Side-chain changes in a minibinder against a DUF7768 protein

Let us begin with an arginine. It sat on a loop of our target, a DUF7768 domain-containing protein from Actinomycetes, with acidic side chains from a 66-residue helical minibinder gathered around it. Every structure and binding outcome here was predicted by computer, and none was measured.

The target sequence was: MVDDRKLIIYTAQSKHFFYCRDAVCEFVFHMGAVPLNPFRVFDYFLSDRVSRDVVRDGNRRIIEASDEVWVFGQELADGVILEIALATRLAKPLRYFSIGARAADIGPIPPGQLTVEDEVLMMSGLDEPQIRQHIVEQSTETIISAMGRARELSGI

The starting binder was: MTALEMLEALLGREEAREILRRLKKAMGREPDDEDLQVIVRGIAELLGAEEILAELEEFIRRKRAQ

Predicted complex (target, then binder):
């Protein structure tokens, strides 16, 4: 018997591209899966009323409920890197895509071509080759630790 | 009113230019009018800017009718 249930995909993306959230969801649907996008699940301004740690714990539980994590954007923000590290710990398959205003602009990116925002370089003290190696080797937890944020992975 | 003018009305010129810069870098091409409409819609929905949303929807409706 072939299991043809559609996969549930947590769509990891930077908040700087929140206005692309529907293009991301459209892309996931076109790929035959079901998107679970944090910028449609939670109110954008929720962090003004609920602590960041509580919301982050909620995102962790949502990732646990997802079948896979798909990452959108060539330049990874610190929050996205955290979600990649969580997905790795939870043994969730990871896929990487570009991001854009329309679903037609979204396409696969090899992990070796990913970059990070300048803040990640500055706060981690790692250089571009080191960052890229951790992404390719699925050891992004090391990047999070180098940024002094290892506690954000606690509870997994 | 153009989509760019709507974006600048929502956020001011400086922030609008930063959003466009990020999007251009991400897509590897200059954002066109349809891209701007997506951005305007996404931000206007967030801010509850009902007049801007109504104007954008009217523009889209007219474009489809032609």
């Amino acid at each position: 018997m072939v299991d043809d249930r559609k996969l549930i995909i947590y769509t990891a993306q930077s908040k700087h591209f929140f206005y692309c959230r529907d293009a991301v969801c459209e892309f996931v649907f076109h790929m035959g899966a079901v998107p679970l996008n944090p910028f449609r699940v939670f109110d954008y301004f929720l962090s003004d009323r609920v602590s960041r740690d509580v919301v982050r714990d909620g995102n962790r539980r949502i990732i646990e409920a997802s079948d896979e994590v798909w990452v959108f954007g060539q330049e990874l923000a610190d929050g996205v890197i955290l979600e990649i590290a969580l997905a790795t710990r939870l043994a969730k398959p990871l896929r990487y895509f570009s991001i854009g205003a329309r679903a037609a602009d979204i396409g696969p990116i090899p992990p070796g071509q990913l970059t990070v925002e300048d803040e990640v370089l500055m706060m981690s003290g790692l250089d571009e080759p080191q960052i890229r190696q951790h992404i390719v080797e699925q050891s992004t937890e090391t990047i999070i630790s180098a940024m002094g944020r290892a506690r954000e992975l606690s509870g997994i | 009113m153009t989509a760019l003018e709507m974006l600048e009305a929502l956020l001011g010129r400086e922030e609008a230019r930063e959003i466009l810069r990020r999007l251009k870098k991400a897509m590897g091409r200059e954002p066109d009018d349809e891209d701007l409409q997506v951005i305007v819609r996404g931000i206007a929905e967030l801010l509850g800017a009902e007049e801007i949303l109504a104007e954008l929807e009217e523009f889209i409706r007219r474009k489809r009718a032609q």

That arginine was the target's R102, and it formed salt bridges with the binder's D32, E34 and D35. The binder's second and third helices also lay against the target's G100 and A101 and its aromatic stretch of H16, F17, F18 and Y19. Each mutant was made from, and compared with, the best design so far, which I will call the baseline.

(1) Changing R to W at position 22 and L to V at position 46 seemed inconsequential for predicted binding. On the second helix, tryptophan lay against the target's H16 and F17, as arginine had. On the third, valine kept leucine's contacts with the target's F18, Y44 and F45. Contacts gained elsewhere, including a backbone hydrogen bond from the binder's G42 to the target's R21, brought no clear benefit, and the start remained the baseline.

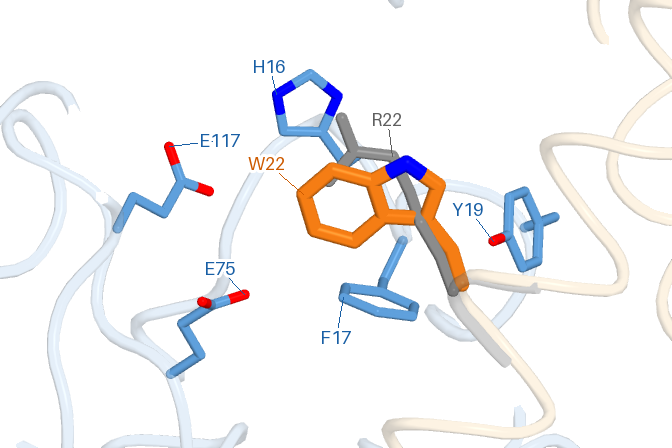
R to W at position 22, with the old side chain in gray, the new one in orange, and target residues including H16, F17 and Y19 in blue. Each close-up shows one of several predicted models, with close polar atoms joined by dashes; a bond that most other predictions lack is treated as absent in the text.

(2) When we introduced M to Q at position 27, we saw tighter predicted binding. Methionine, on the second helix, had rested on the target's G100. Glutamine kept that contact and added a hydrogen bond to the backbone of the target's A101. An amide can satisfy exposed backbone groups in a loop, which probably explained the gain. This mutant became the baseline.

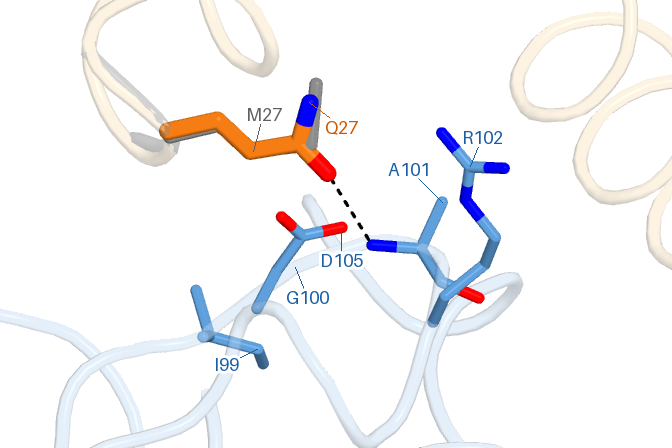
M to Q at position 27, beside the target's G100, A101 and D105.

(3) Per the model, A to L at position 26 with R to K at position 29 probably impaired recognition of the target severely. The binder's A26 had touched the target's F17, and its loop residue R29 had paired with the target's D105. The mutant could not be placed reliably, so crowding by leucine and a poorer salt bridge from lysine were only guesses. Neither change was kept.

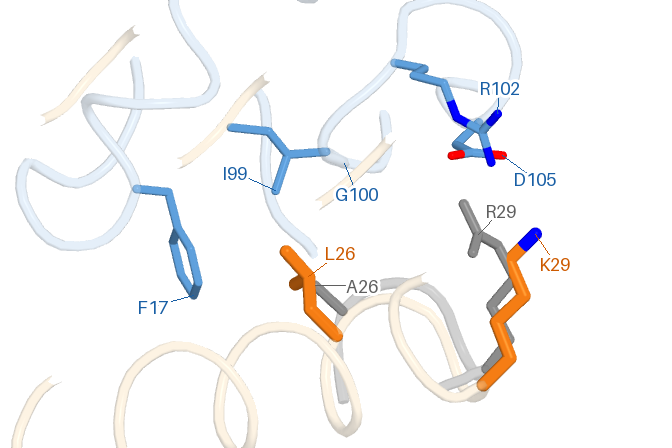
A to L at position 26 and R to K at position 29, near the target's F17, R102 and D105.

(4) Placed in the baseline, R to M at position 22 and E to L at position 55 appeared to make little difference to computed binding. Methionine took over arginine's contacts with the target's H16 and F17, suggesting that these needed no positive charge. Position 55, on the fourth helix, had no lasting contact with the target in either form. The baseline stood.

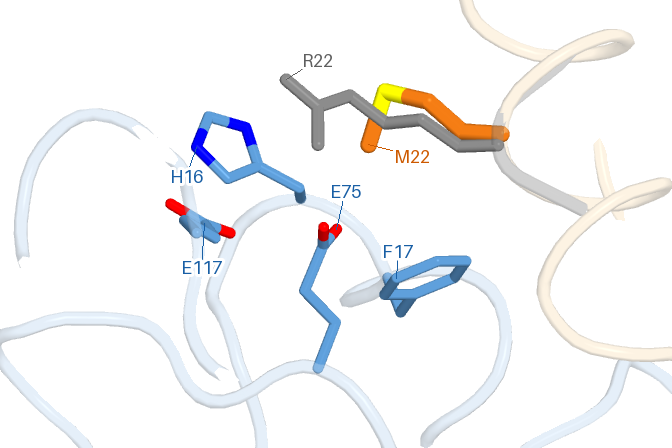
R to M at position 22, with the target's H16 and F17.

(5) With L to Y at position 46, predicted binding held steady. Tyrosine still met the target's F18 and Y44, but exchanged F45 for D43 and S47, and the binder's G42 gained a backbone hydrogen bond to the target's R21. The larger, more polar side chain apparently made an even trade, and it was not carried forward.

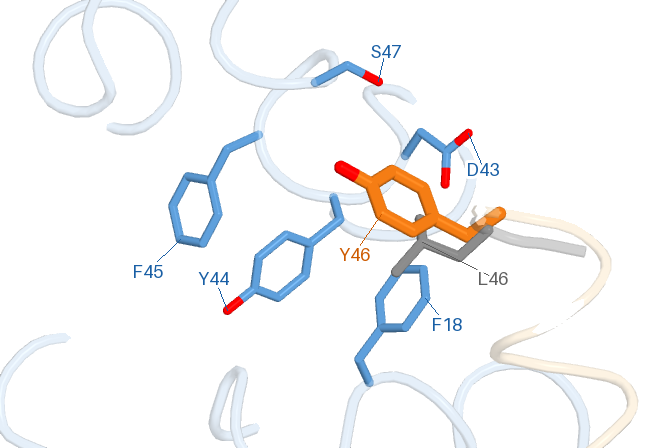
L to Y at position 46, among the target's F18, D43, Y44, F45 and S47.

(6) According to the model, I to V at position 19 probably left recognition intact. Both side chains reached from the second helix to the target's Y19, so isoleucine's extra carbon seemed dispensable. The baseline kept isoleucine.

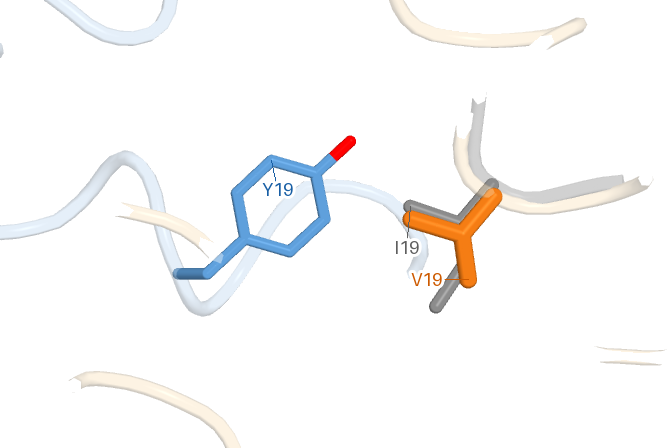
I to V at binder position 19, next to the target's Y19.

(7) Changing R to V at position 22 and Q to D at position 27 seemed highly unfavorable to predicted binding. In the baseline, R22 had leaned on the target's H16 and F17, and Q27 had bonded to the target's A101 backbone. No trustworthy structure emerged for the mutant. Aspartate is shorter than glutamine and would bring negative charge near the target's D105, a plausible cause, though valine could have contributed. Both were dropped.

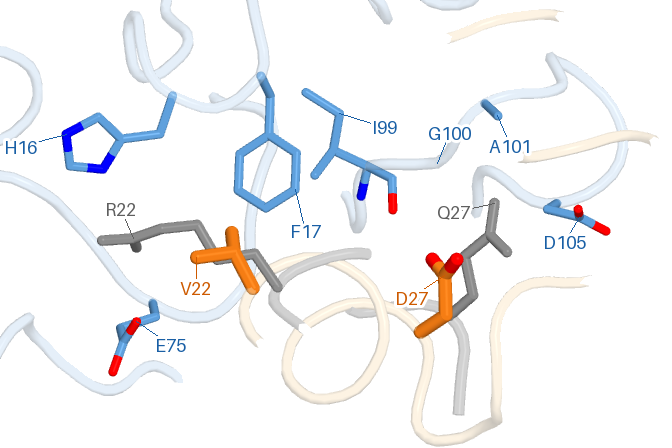
Q to D at position 27 and R to V at position 22, with the target's H16, F17, A101 and D105.

(8) When we introduced I to M at position 39 and I to Y at position 43, modelled binding tightened. Both sat on the third helix. Methionine stayed on the target's Y19, while tyrosine met Y19 where isoleucine had met F18. The binder's V38 also reached the target's Y19 and its Q27 reached D105, although its L46 lost the target's F45. Fuller packing around the Y19 ring may have helped, but this mutant alone could not divide the credit. Both changes entered the baseline.

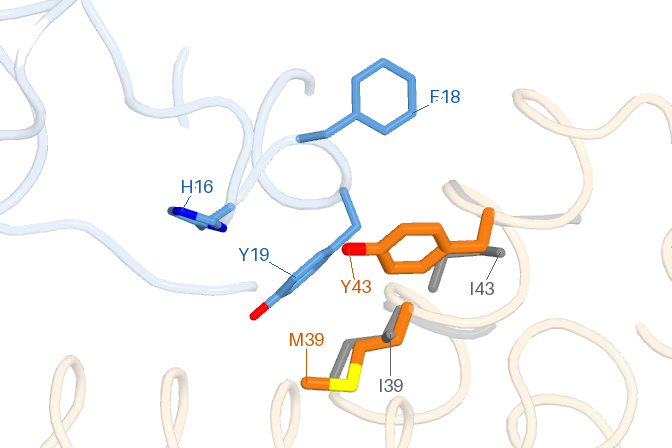
I to Y at position 43 and I to M at position 39, by the target's H16, F18 and Y19.

(9) Per the model, D to W at position 35 with G to Y at position 42 probably did great harm to recognition. On the third helix, D35 had touched the target's A101 and paired with R102, while G42 had only grazed the target's F18, Y19 and R21. The new arrangement was too uncertain to read. Losing the salt bridge, adding bulky rings in tight places, or both could have been responsible, and the baseline stayed.

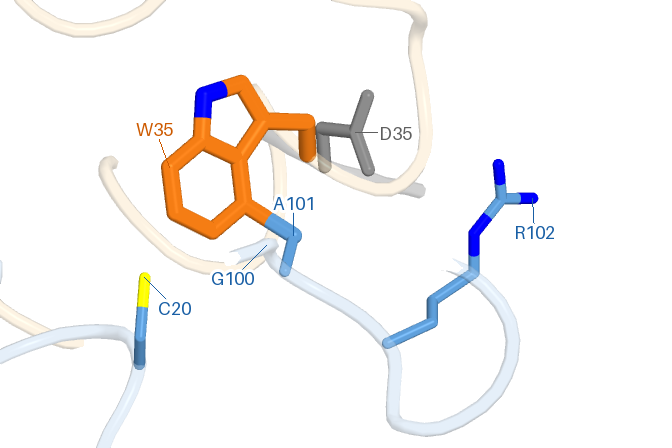
D to W at position 35, near the target's G100, A101 and R102.

(10) The pairing of R to L at position 29 with M to Q at position 39 appeared strongly unfavorable to computed binding, and was set aside. There was no dependable complex to inspect. Leucine could not have replaced arginine's salt bridge to the target's D105, and glutamine may have been too polar for methionine's place on the target's Y19.

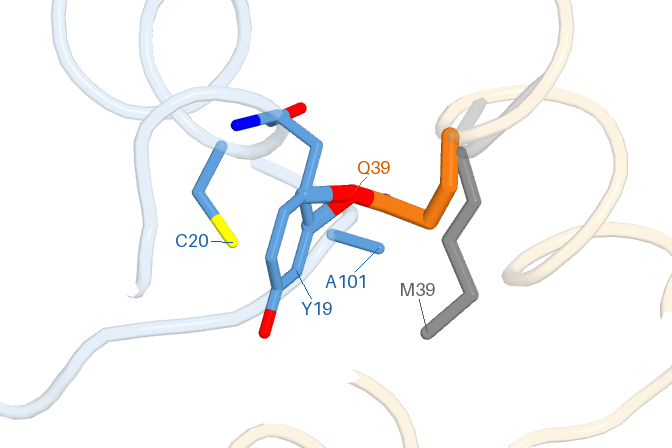
M to Q at position 39, with the target's Y19, C20 and A101.

(11) On introducing L to M at position 23 and D to E at position 32, we saw steady predicted binding. Methionine, on the second helix, kept leucine's contacts with the target's Y19 and G100 and added F17 and A101. In the binder's loop, glutamate preserved the salt bridge to the target's R102. Each change conserved the local chemistry, which may be why little happened, and neither was retained.

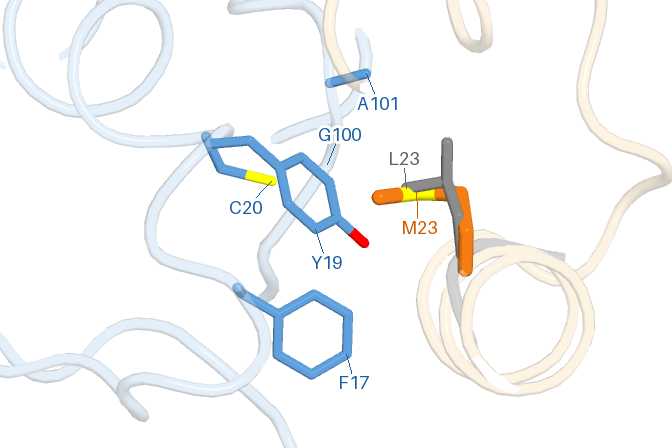
L to M at position 23, among the target's F17, Y19, G100 and A101.

(12) The model suggested that I to V at position 19 with M to I at position 39 left recognition much as it was. Both positions still touched the target's Y19, while the binder's Y43 gained the target's F18 and its L23 lost G100. Since restoring isoleucine at 39 had no evident cost, tyrosine at 43 looked the likelier source of the gain in mutant 8. The baseline was unchanged.

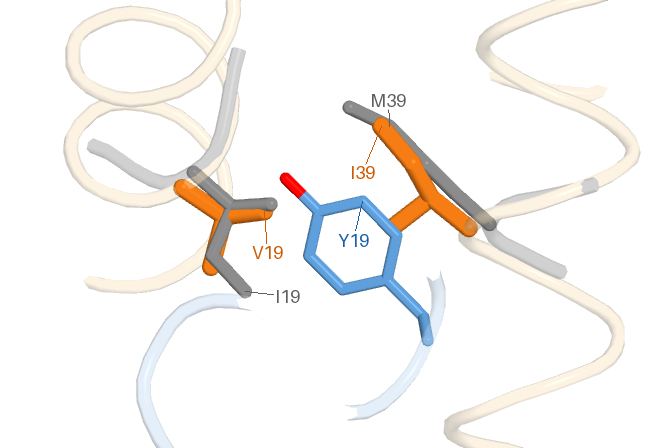
I to V at position 19 and M to I at position 39, beside the target's Y19.

(13) Changing R to E at position 22 and M to I at position 39 seemed of little consequence for predicted binding. Glutamate kept the target's F17 but lost H16, and isoleucine again met the target's Y19. Even a reversed charge was apparently tolerated at position 22. Neither change went forward.

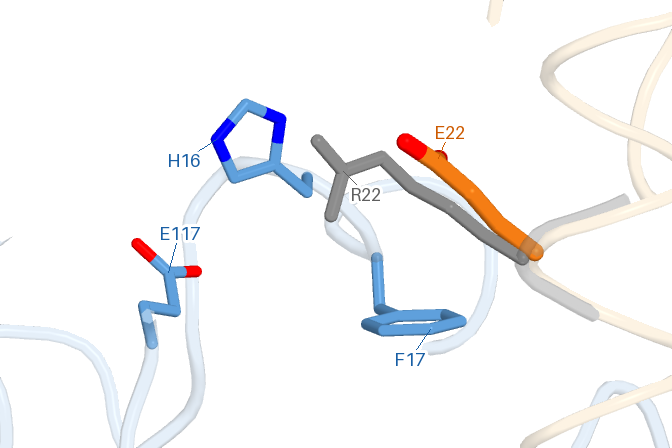
R to E at position 22, with the target's H16, F17 and E117.

(14) When we put in R to H at position 22 and A to L at position 26, computed binding loosened. Histidine lost arginine's hold on the target's H16 and F17. Leucine kept the target's F17 and added packing and a backbone hydrogen bond with Q74, but the binder's I19, L23 and K25 lost the target's Y19, G100 and E75, respectively. Bulk at 26 may have displaced the second helix, which would also fit mutant 3, though leucine was never tried alone. The pair was discarded.

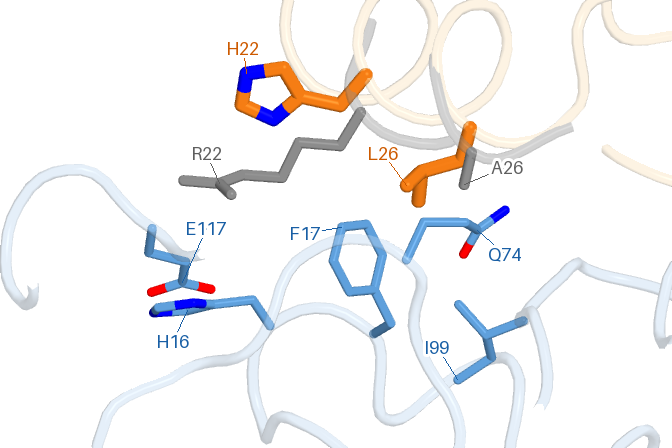
A to L at position 26 and R to H at position 22, near the target's H16, F17 and Q74.

(15) Per the model, E to D at position 45 with L to V at position 46 probably preserved recognition. Glutamate, on the third helix, had paired with the target's R21 and R40, whereas the shorter aspartate held only R21. Valine stayed on the target's F18 and Y44, and the binder's Y43 and L47 picked up the target's F18 and F45. The lost bridge was perhaps minor, or offset by that packing. The baseline remained.

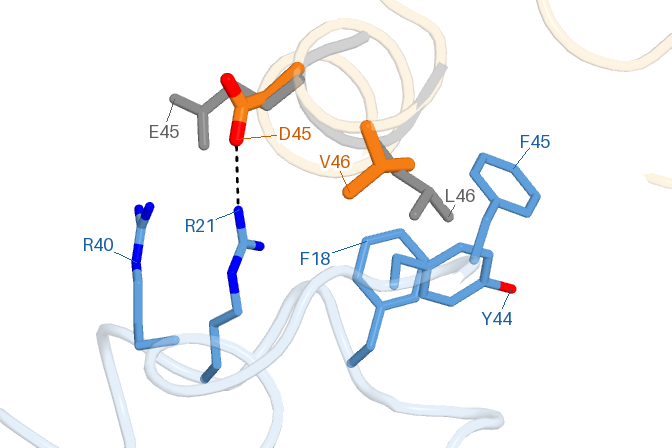
L to V at position 46 and E to D at position 45, with the target's F18, R21, R40 and Y44.

(16) In the baseline, G to V at position 42 and E to V at position 45 appeared neutral for modelled binding. Valine at 42 settled against the target's F18 and Y19, which glycine had only brushed, while valine at 45 gave up the salt bridges to the target's R21 and R40. Either the effects cancelled or neither mattered much, and the changes were not adopted.

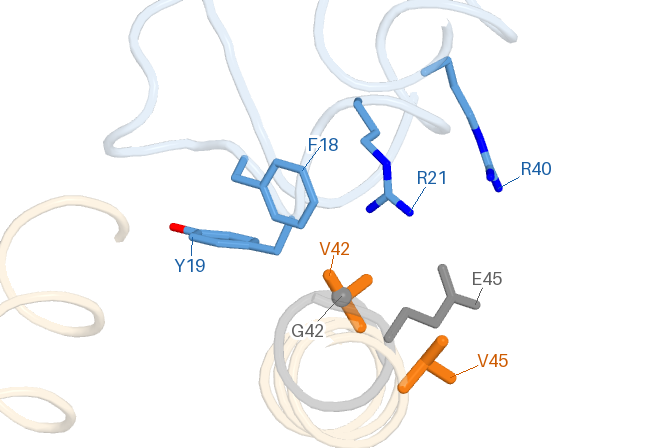
G to V at position 42 and E to V at position 45, by the target's F18, Y19, R21 and R40.

(17) When we introduced L to V at position 11 and F to Y at position 59, we saw tighter predicted binding, and both changes joined the baseline. These positions, on the first and fourth helices, made no persistent target contact before or after. Elsewhere, the binder's Y43 gained the target's F18 and its L23 lost the target's Y19. That F18 contact had also appeared in neutral mutants, so the contacts did not explain the result.

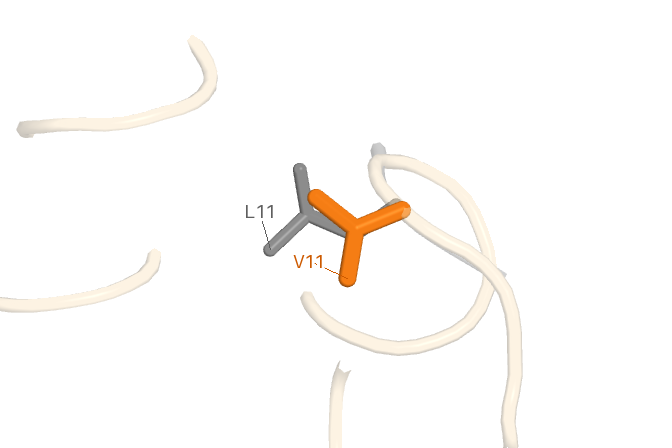
L to V at position 11, with no target residue near enough to be drawn.

The best design overall was therefore mutant 17, predicted to bind far better than the start. It carried L to V at position 11, M to Q at 27, I to M at 39, I to Y at 43 and F to Y at 59.

Its sequence was: MTALEMLEALVGREEAREILRRLKKAQGREPDDEDLQVMVRGYAELLGAEEILAELEEYIRRKRAQ

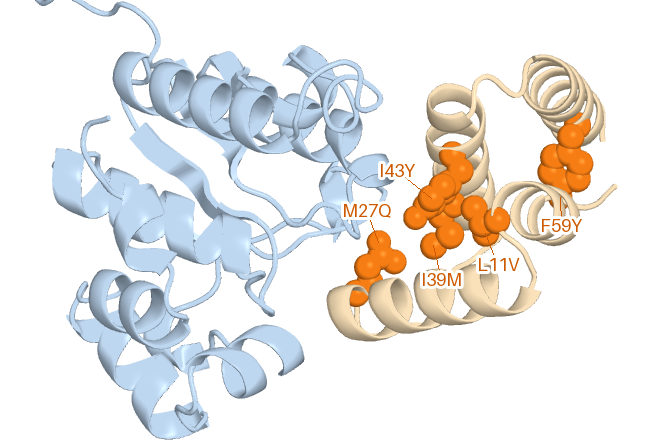
The whole final complex, with the target in pale blue, the binder in pale orange, and side chains that differ from the start as orange spheres.

So what did this target want from a binder? The predictions favored glutamine at 27, bonded to the target's A101 backbone, and tyrosine at 43 against the target's F18 and Y19, supported by hydrophobic side chains at 19, 23, 38, 39 and 46. The favored designs kept acids at 32, 34 and 35 around the target's R102, lysine at 25 for its E75, arginine at 29 for its D105, and a small alanine at 26 against its F17. Away from the interface, valine at 11 and tyrosine at 59 were favored as a pair, while positions 22, 45 and 46 tolerated variety without gain.

The changes to avoid were less certain, because each came with a partner. The predictions went against mutants with bulk at 26, aspartate at 27, a replacement for arginine at 29, a polar amide at 39, or large rings at 35 and 42 together.